Editing a minibinder against a fungal lectin

The starting design is a 69-residue minibinder, modelled with its seventh strand lying along a strand of the target, a lectin from Agaricomycetes (possibly just one domain of it). All structures and outcomes here come from computation, not from experiment.

Target sequence: MLRIISPSTLDQWHLVKQLCSTMWKKALGLVWKTRRMSYKIAIRVFQTNPNAFFHIVEHSCFTKCHWSKVDGEMILNMDNSGTSGTLRLLSDTGENFVVVLGVHNYKRWCDIVPDLKNDTGASLNPEYYDGGHRASQREKQRSSFQLDNAKGRKCEIKFIKDDGKDLQANLIIG

Starting design: MIRKVSAEIEDDIVTVFEGGPDDRRPAARYRREDVDVSDRRVTAYLIDDRFHVRPEDDGVARPAPTRPL

Folding the sequences together gives this model.
Amino acid sequence: MLRIISPSTLDQWHLVKQLCSTMWKKALGLVWKTRRMSYKIAIRVFQTNPNAFFHIVEHSCFTKCHWSKVDGEMILNMDNSGTSGTLRLLSDTGENFVVVLGVHNYKRWCDIVPDLKNDTGASLNPEYYDGGHRASQREKQRSSFQLDNAKGRKCEIKFIKDDGKDLQANLIIG
Amino acid sequence: MIRKVSAEIEDDIVTVFEGGPDDRRPAARYRREDVDVSDRRVTAYLIDDRFHVRPEDDGVARPAPTRPL
């Protein structure tokens, strides 16, 4: 690449590269700001039945995202569309499940994997991608999803802010 | 409907309030141990006419006991 540039013109090329780099960095900054598709999902977790005691015991991410906590809410921070993260819930009754939240093709999606037998939910992340057997659940781009687990407990994940880059969801454990 | 409500901890008592930010009043009190709050901060919610208390910053909000103090 650089050997395409003649040594006798290095000073002019260096000045052009510096000017172009400055303009390009400004243009990239504008493009990044106008095309940056970073997303946040704030999730609140509730249980409505006192017959169990659930805890969030694990959080994980697929790629280019991380969990943080702000004002008592778990926040999934995603650098762009095309990623997701998990929270794993475990109760004193041994009920074990994962809620999955993400953004696919600029739309939020969610899923619940009930009756988890594994002691980690992190292995679920790649199953939603690259032809994995859960990829259709990501592709549906649901704003809500609910099911009953093997003990008949209803679990519901619902986005209450389901559009834009600042999303909000409630997980309700029956 | 889920609505966040004000709550405070003092002397091992969790107080949950009703009303707005400028005119709130105590609505229920619980022993800290009865709502499993170990932190100095607490968050509360009203769901279907029952208070729920979150014992940890990143925990699960659970129904408070039916009989407050």
């Amino acid at each position: 690449m650089l050997r395409i540039i003649s040594p006798s013109t290095l000073d002019q090329w260096h000045l052009v590269k510096q000017l172009c780099s400055t303009m390009w960095k400004k243009a990239l900054g504008l493009v990044w700001k106008t095309r940056r598709m970073s997303y946040k999902i704030a999730i609140r977790v509730f249980q409505t039945n006192p017959n169990a005691f659930f805890h969030i015991v694990e959080h994980s991410c697929f790629t280019k995202c991380h969990w943080s906590k702000v004002d008592g809410e778990m926040i999934l921070n995603m650098d762009n569309s095309g990623t997701s993260g998990t929270l794993r819930l475990l109760s004193d009754t041994g009920e074990n499940f994962v809620v999955v939240l993400g953004v696919h093709n600029y739309k939020r999606w969610c899923d619940i994997v009930p009756d988890l037998k594994n002691d980690t939910g992190a292995s679920l992340n790649p199953e939603y991608y690259d032809g994995g057997h859960r990829a259709s659940q990501r592709e549906k781009q649901r704003s809500s999803f609910q099911l009953d687990n093997a003990k008949g407990r209803k679990c519901e994940i619902k986005f209450i802010k389901d559009d834009g880059k600042d999303l909000q969801a409630n997980l309700i454990i029956g | 409907m889920i609505r966040k409500v004000s709550a405070e901890i003092e002397d091992d008592i969790v107080t949950v309030f009703e009303g707005g930010p400028d005119d709130r009043r105590p609505a229920a009190r619980y022993r800290r141990e009865d709502v499993d709050v170990s932190d100095r901060r607490v968050t509360a919610y009203l769901i279907d006419d029952r208070f729920h208390v979150r014992p940890e910053d990143d925990g699960v909000a659970r129904p408070a006991p039916t009989r407050p103090l």

In that seventh strand, binder Ala61 forms backbone hydrogen bonds with target Val45 and Gln47. Binder Val60 rests on target Val45, Arg62 reaches toward target Phe53, and Pro63 lies against target Gln47, Thr48 and Pro50. Binder Ile2, Tyr45, Ile47 and Ala61 gather around target Phe46, while binder Asp36 meets target Phe53 and binder Arg54 meets target Gly72.

Each round edits the binder and compares the variant with the working design, the best so far.

Round 1. Is the variant with tryptophan in place of Arg62 a poorer binder than the working design?

Result: Yes, it is predicted to be much poorer. Arg62 lies against target Gln47 and Phe53 and hydrogen bonds to His55 and the backbone of Phe54. With tryptophan, no reliable bound arrangement emerges. A bulky, rigid ring probably cannot reproduce the reach and polar contacts of arginine.

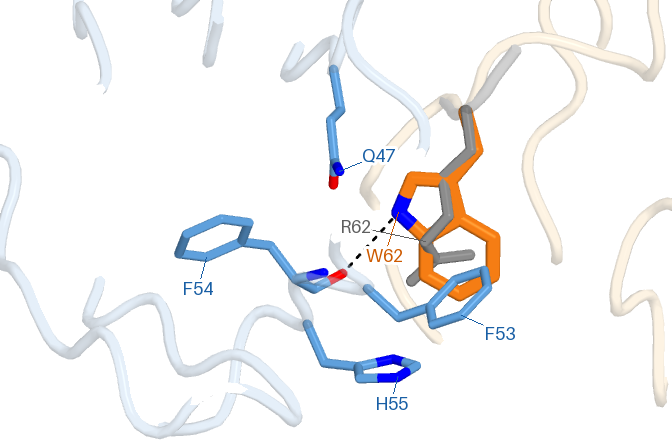
Tryptophan in place of Arg62 near target Gln47, Phe53, Phe54 and His55, with the old side chain gray, the new one orange and target residues blue. Dashes in these pictures mark polar contacts in a single prediction; some don't hold up in repeat predictions, and the text doesn't count them.

Round 2. Do asparagine in place of Asp58, arginine in place of Ala61, threonine in place of Arg62 and lysine in place of Pro63 improve the fit?

Result: No, predicted binding worsens sharply. The variant has no dependable placement on the target. Asp58 only grazes target Ile56 and Lys69, but the other edits rewrite the pairing strand, making them the likelier causes, though none is isolated.

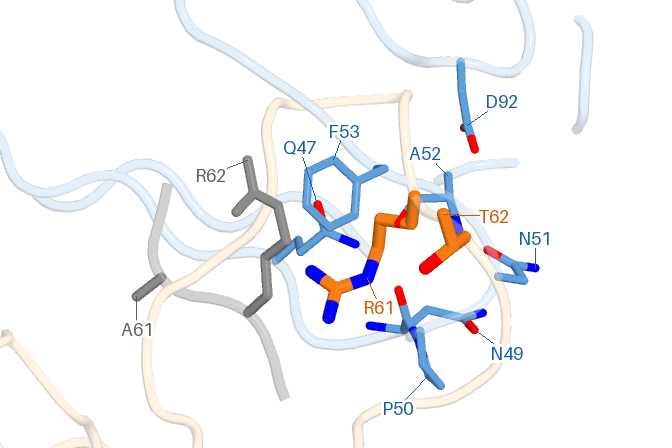
Threonine in place of Arg62 and arginine in place of Ala61, overlaid on the earlier pose near target Gln47, Pro50 and Phe53.

Round 3. Does phenylalanine in place of Arg62 impair binding?

Result: Yes, binding is predicted to suffer. The ring still sits against target Gln47 and Phe53, but the hydrogen bonds to Phe54 and His55 disappear, and binder Asp36 loses touch with Phe53. Packing alone seems insufficient here.

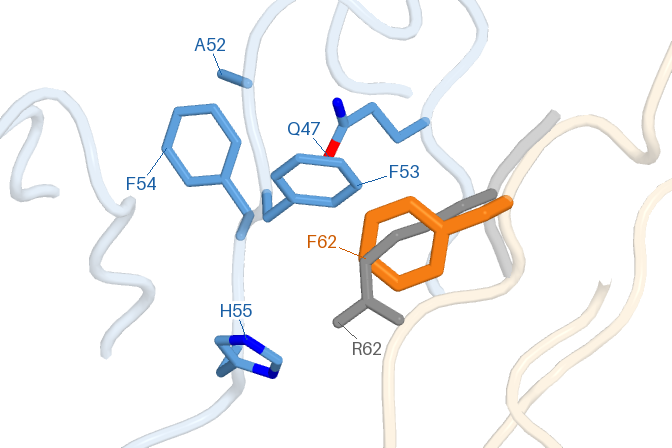
Phenylalanine in place of Arg62, beside target Gln47, Phe53, Phe54 and His55.

Round 4. Can we order phenylalanine in place of Tyr45, serine in place of Asp58, and asparagine in place of both Ala61 and Pro63 without fear of losing binding?

Result: No, binding is expected to drop steeply. The complex becomes too uncertain to read. Binder Tyr45, which lies on target Arg44 and Phe46, loses only its hydroxyl, while the pairing strand trades nonpolar residues for polar ones. Their effects cannot be separated.

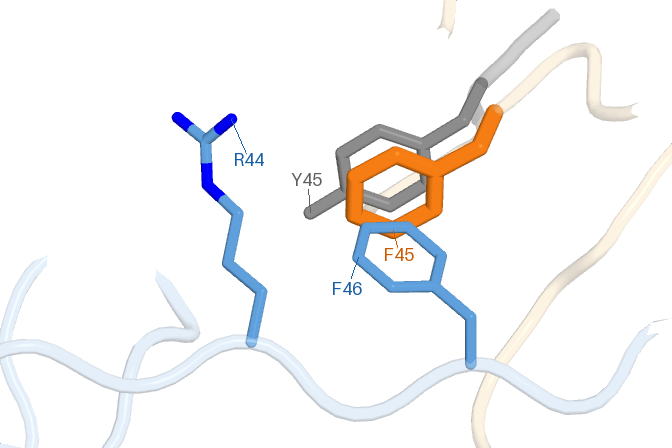
Phenylalanine in place of Tyr45, overlaid on the earlier pose beside target Arg44 and Phe46.

Round 5. Would the design bind better or worse with serine in place of both Asp36 and Asp58, asparagine in place of Asp57 and glutamate in place of Val60?

Result: Far worse, by prediction. No convincing complex forms. Asp57 and Asp58 only brush the target, whereas Asp36 meets Phe53 and Val60 covers target Val45. Putting a charge against that nonpolar valine may be costly, but it is not tested alone.

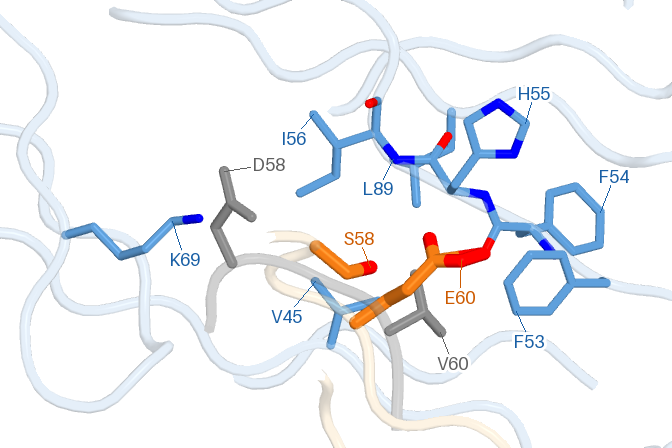
Glutamate in place of Val60 and serine in place of Asp58, near target Val45, Ile56 and Lys69.

Round 6. Does phenylalanine in place of Ile2 make a poorer binder?

Result: Yes, a poorer one in the model. Both side chains lie against target Phe46, so the contacts do not explain the loss.

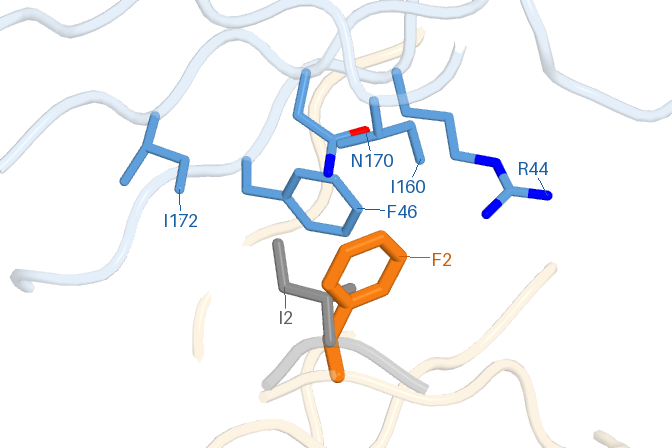
Phenylalanine in place of Ile2, near target Arg44, Phe46 and Asn170.

Round 7. Does glutamine in place of Arg62 improve complementarity with the target?

Result: No, computed binding is far worse. The binder finds no settled position. Glutamine can form hydrogen bonds but is shorter and uncharged. Together with the aromatic variants, this suggests that the site needs arginine's combination of length and a charged, hydrogen-bonding tip.

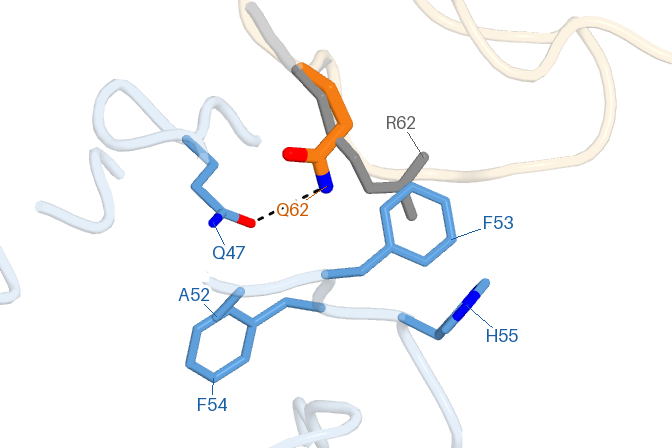
Glutamine in place of Arg62, near target Gln47, Phe53, Phe54 and His55.

Round 8. Does lysine in place of Glu56 weaken binding?

Result: No, predicted binding stays about the same. Neither side chain keeps a lasting contact with the target, which probably explains why this loop position tolerates a charge reversal. The edit is not kept.

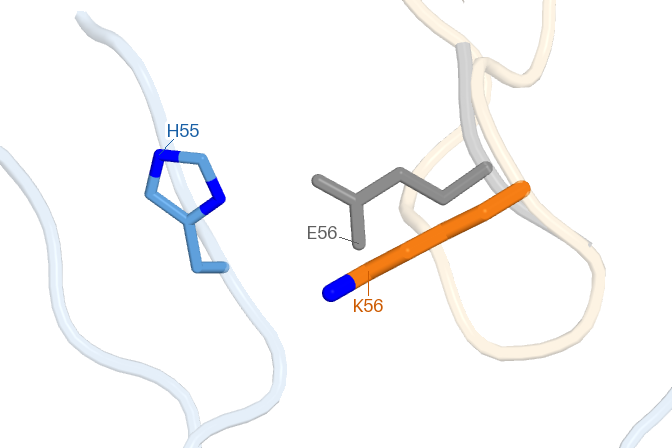
Lysine in place of Glu56, with target His55.

Round 9. Is it safe to order arginine in place of Ile2, alanine in place of both His52 and Val60, and valine in place of Ala61?

Result: No, a large loss of binding is predicted. The variant cannot be placed reliably. His52 only skims target Gln47 and Thr48, but the other edits bring charge and extra bulk toward target Phe46 and shrink the cover on target Val45. Any of these could contribute.

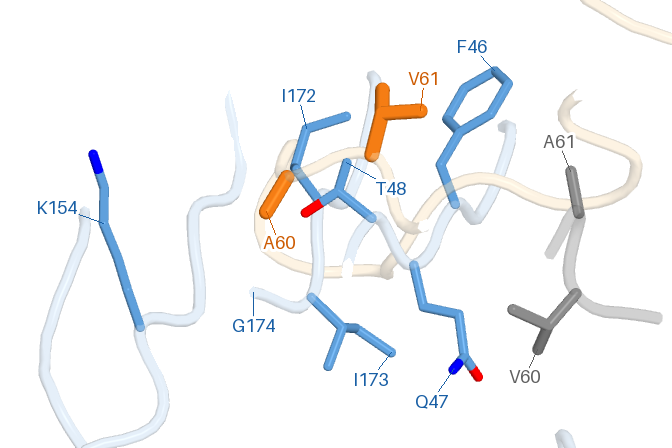
Alanine in place of Val60 and valine in place of Ala61, overlaid on the earlier pose near target Phe46, Gln47 and Thr48.

Round 10. Is binding better or worse with lysine in place of Tyr45, glutamate in place of Asp57, asparagine in place of Asp58 and glutamine in place of Arg62?

Result: Much worse, the model suggests. The bound arrangement is again uncertain. Glutamine at position 62 does comparable damage alone, so this round says little about the other edits.

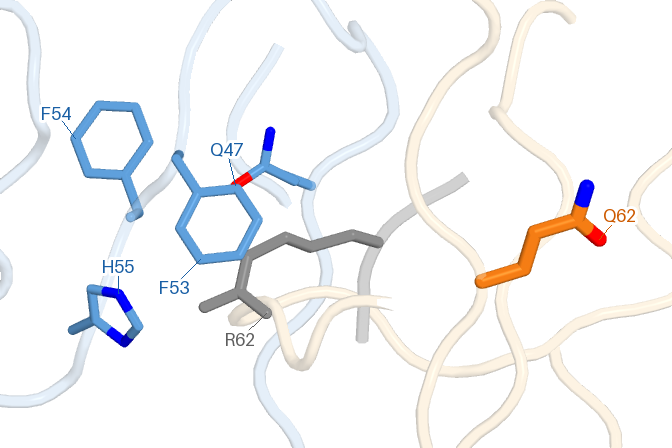
Glutamine in place of Arg62, overlaid on the earlier pose near target Gln47, Phe53, Phe54 and His55.

Round 11. Is the variant with only lysine in place of Tyr45 a poorer binder?

Result: Yes, a far poorer one by prediction. Tyrosine lays a broad ring against target Arg44 and Phe46, and with lysine no trustworthy complex remains. Losing that ring and bringing a positive charge near Arg44 are both plausible reasons.

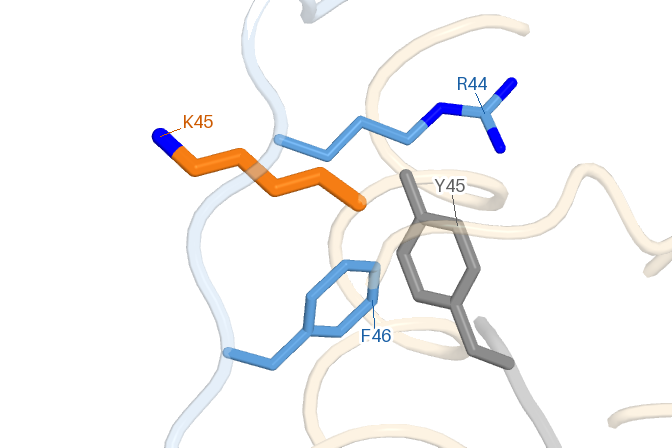
Lysine in place of Tyr45, overlaid on the earlier pose beside target Arg44 and Phe46.

Round 12. Do alanine in place of Arg32, arginine in place of Leu46, tyrosine in place of His52 and serine in place of Gly59 improve the fit?

Result: Yes, predicted binding improves. Binder positions 32 and 46 make no sustained contact before or after. Tyr52 settles onto target Thr48, which histidine only skimmed. Gly59 hardly reached target Val45 and Ile56, whereas Ser59 rests on Ile56 and hydrogen bonds to the backbone of Gly72.

Elsewhere, binder Tyr45 gains a hydrogen bond to target Glu73, while Asp36 leaves target Phe53 and Pro63 leaves target Pro50. The fuller contacts at positions 52 and 59 may explain the gain, but no edit can claim it alone. All four enter the working design.

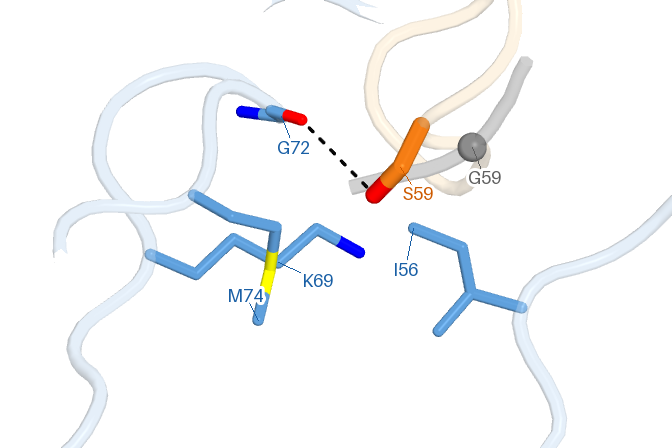
Serine in place of Gly59, near target Ile56, Lys69, Gly72 and Met74.

Round 13. Does tyrosine in place of Phe17 impair binding?

Result: No, binding is predicted to remain much as it is. Neither ring engages the target, so the added hydroxyl presumably has little to offer. The working design keeps Phe17.

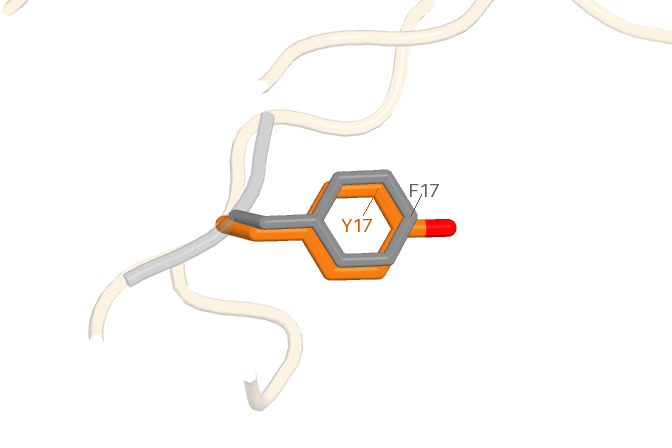
Tyrosine in place of Phe17, with no target residue close enough to draw.

Round 14. Can we order glutamate in place of Asp58 without risking a loss of binding?

Result: Yes, binding is expected to improve. In the working design, Asp58 only brushes target His55, Lys69 and Gly72. Glutamate hydrogen bonds to His55, probably because its extra methylene brings the carboxylate within reach. Binder Asp57 also gains a backbone hydrogen bond with target Lys69, and Asp36 and Pro63 return to target Phe53 and Pro50. Glu58 is carried forward.

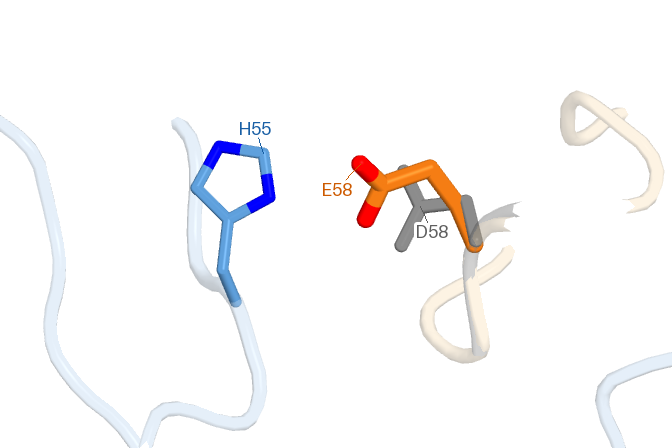
Glutamate in place of Asp58, beside target His55.

Round 15. Would the design bind better or worse with alanine in place of Arg54?

Result: Far worse, according to the prediction. Arg54 lies on target Gly72 and, in the working design, hydrogen bonds to the backbone of Asp71. Alanine holds neither contact. Binder Tyr45 also loses its bond to target Glu73, and Ser59 slips off target Ile56.

New contacts from binder Lys4, Glu56 and Val60 do not compensate, nor does relief of a close approach between the like charges of binder Glu56 and target Asp71. The arginine appears to anchor this side of the interface, and it stays.

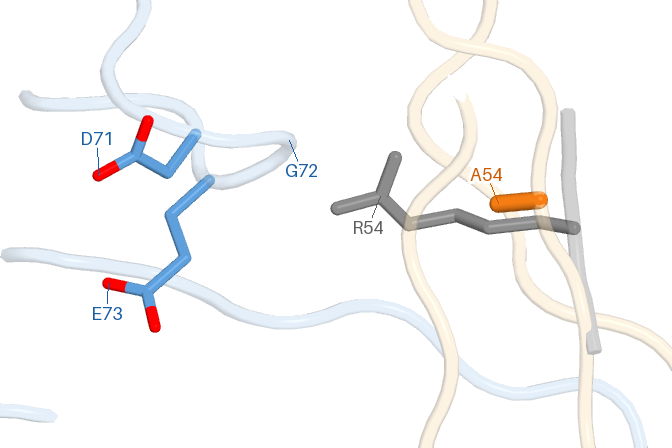
Alanine in place of Arg54, near target Asp71, Gly72 and Glu73.

The best design overall comes from round 14 and carries Ala32, Arg46, Tyr52, Glu58 and Ser59. It is predicted to bind far better than the start, with a confidently modelled interface.

Final design: MIRKVSAEIEDDIVTVFEGGPDDRRPAARYRAEDVDVSDRRVTAYRIDDRFYVRPEDESVARPAPTRPL

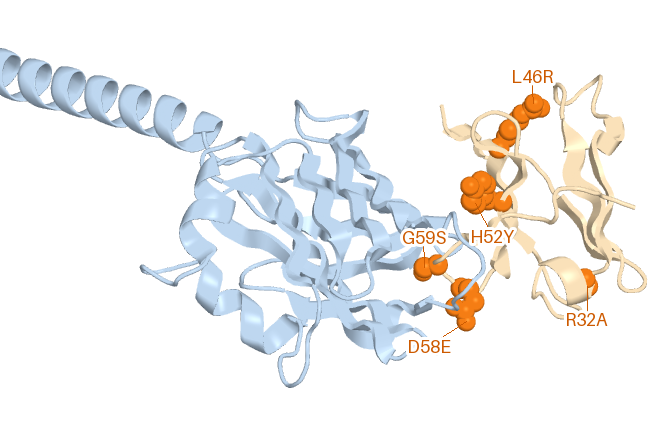
The final complex, with the target pale blue, the binder pale orange and side chains that differ from the start as orange spheres.

Against this target, the predictions favor a binder strand paired with target Val45 and Gln47 through Ala61, flanked by nonpolar Val60 and Pro63, though these positions are only edited in groups. Around target Phe46, they favor Ile2 and the ring of Tyr45, alongside the untested Ile47. They also favor long, hydrogen-bonding arginines: Arg54 at the target's Asp71 and Gly72 loop, and Arg62, which in the final model lies on target Phe53 and bonds to Gln47 and the backbones of Pro50 and Ala52.

The modelled gains come from firming up marginal contacts, with Glu58 reaching target His55 and, within a group of edits, Tyr52 covering target Thr48 and Ser59 meeting target Ile56 and Gly72. The predictions argue against aromatic or shorter replacements for Arg62, alanine at binder position 54, lysine at 45 and phenylalanine at 2.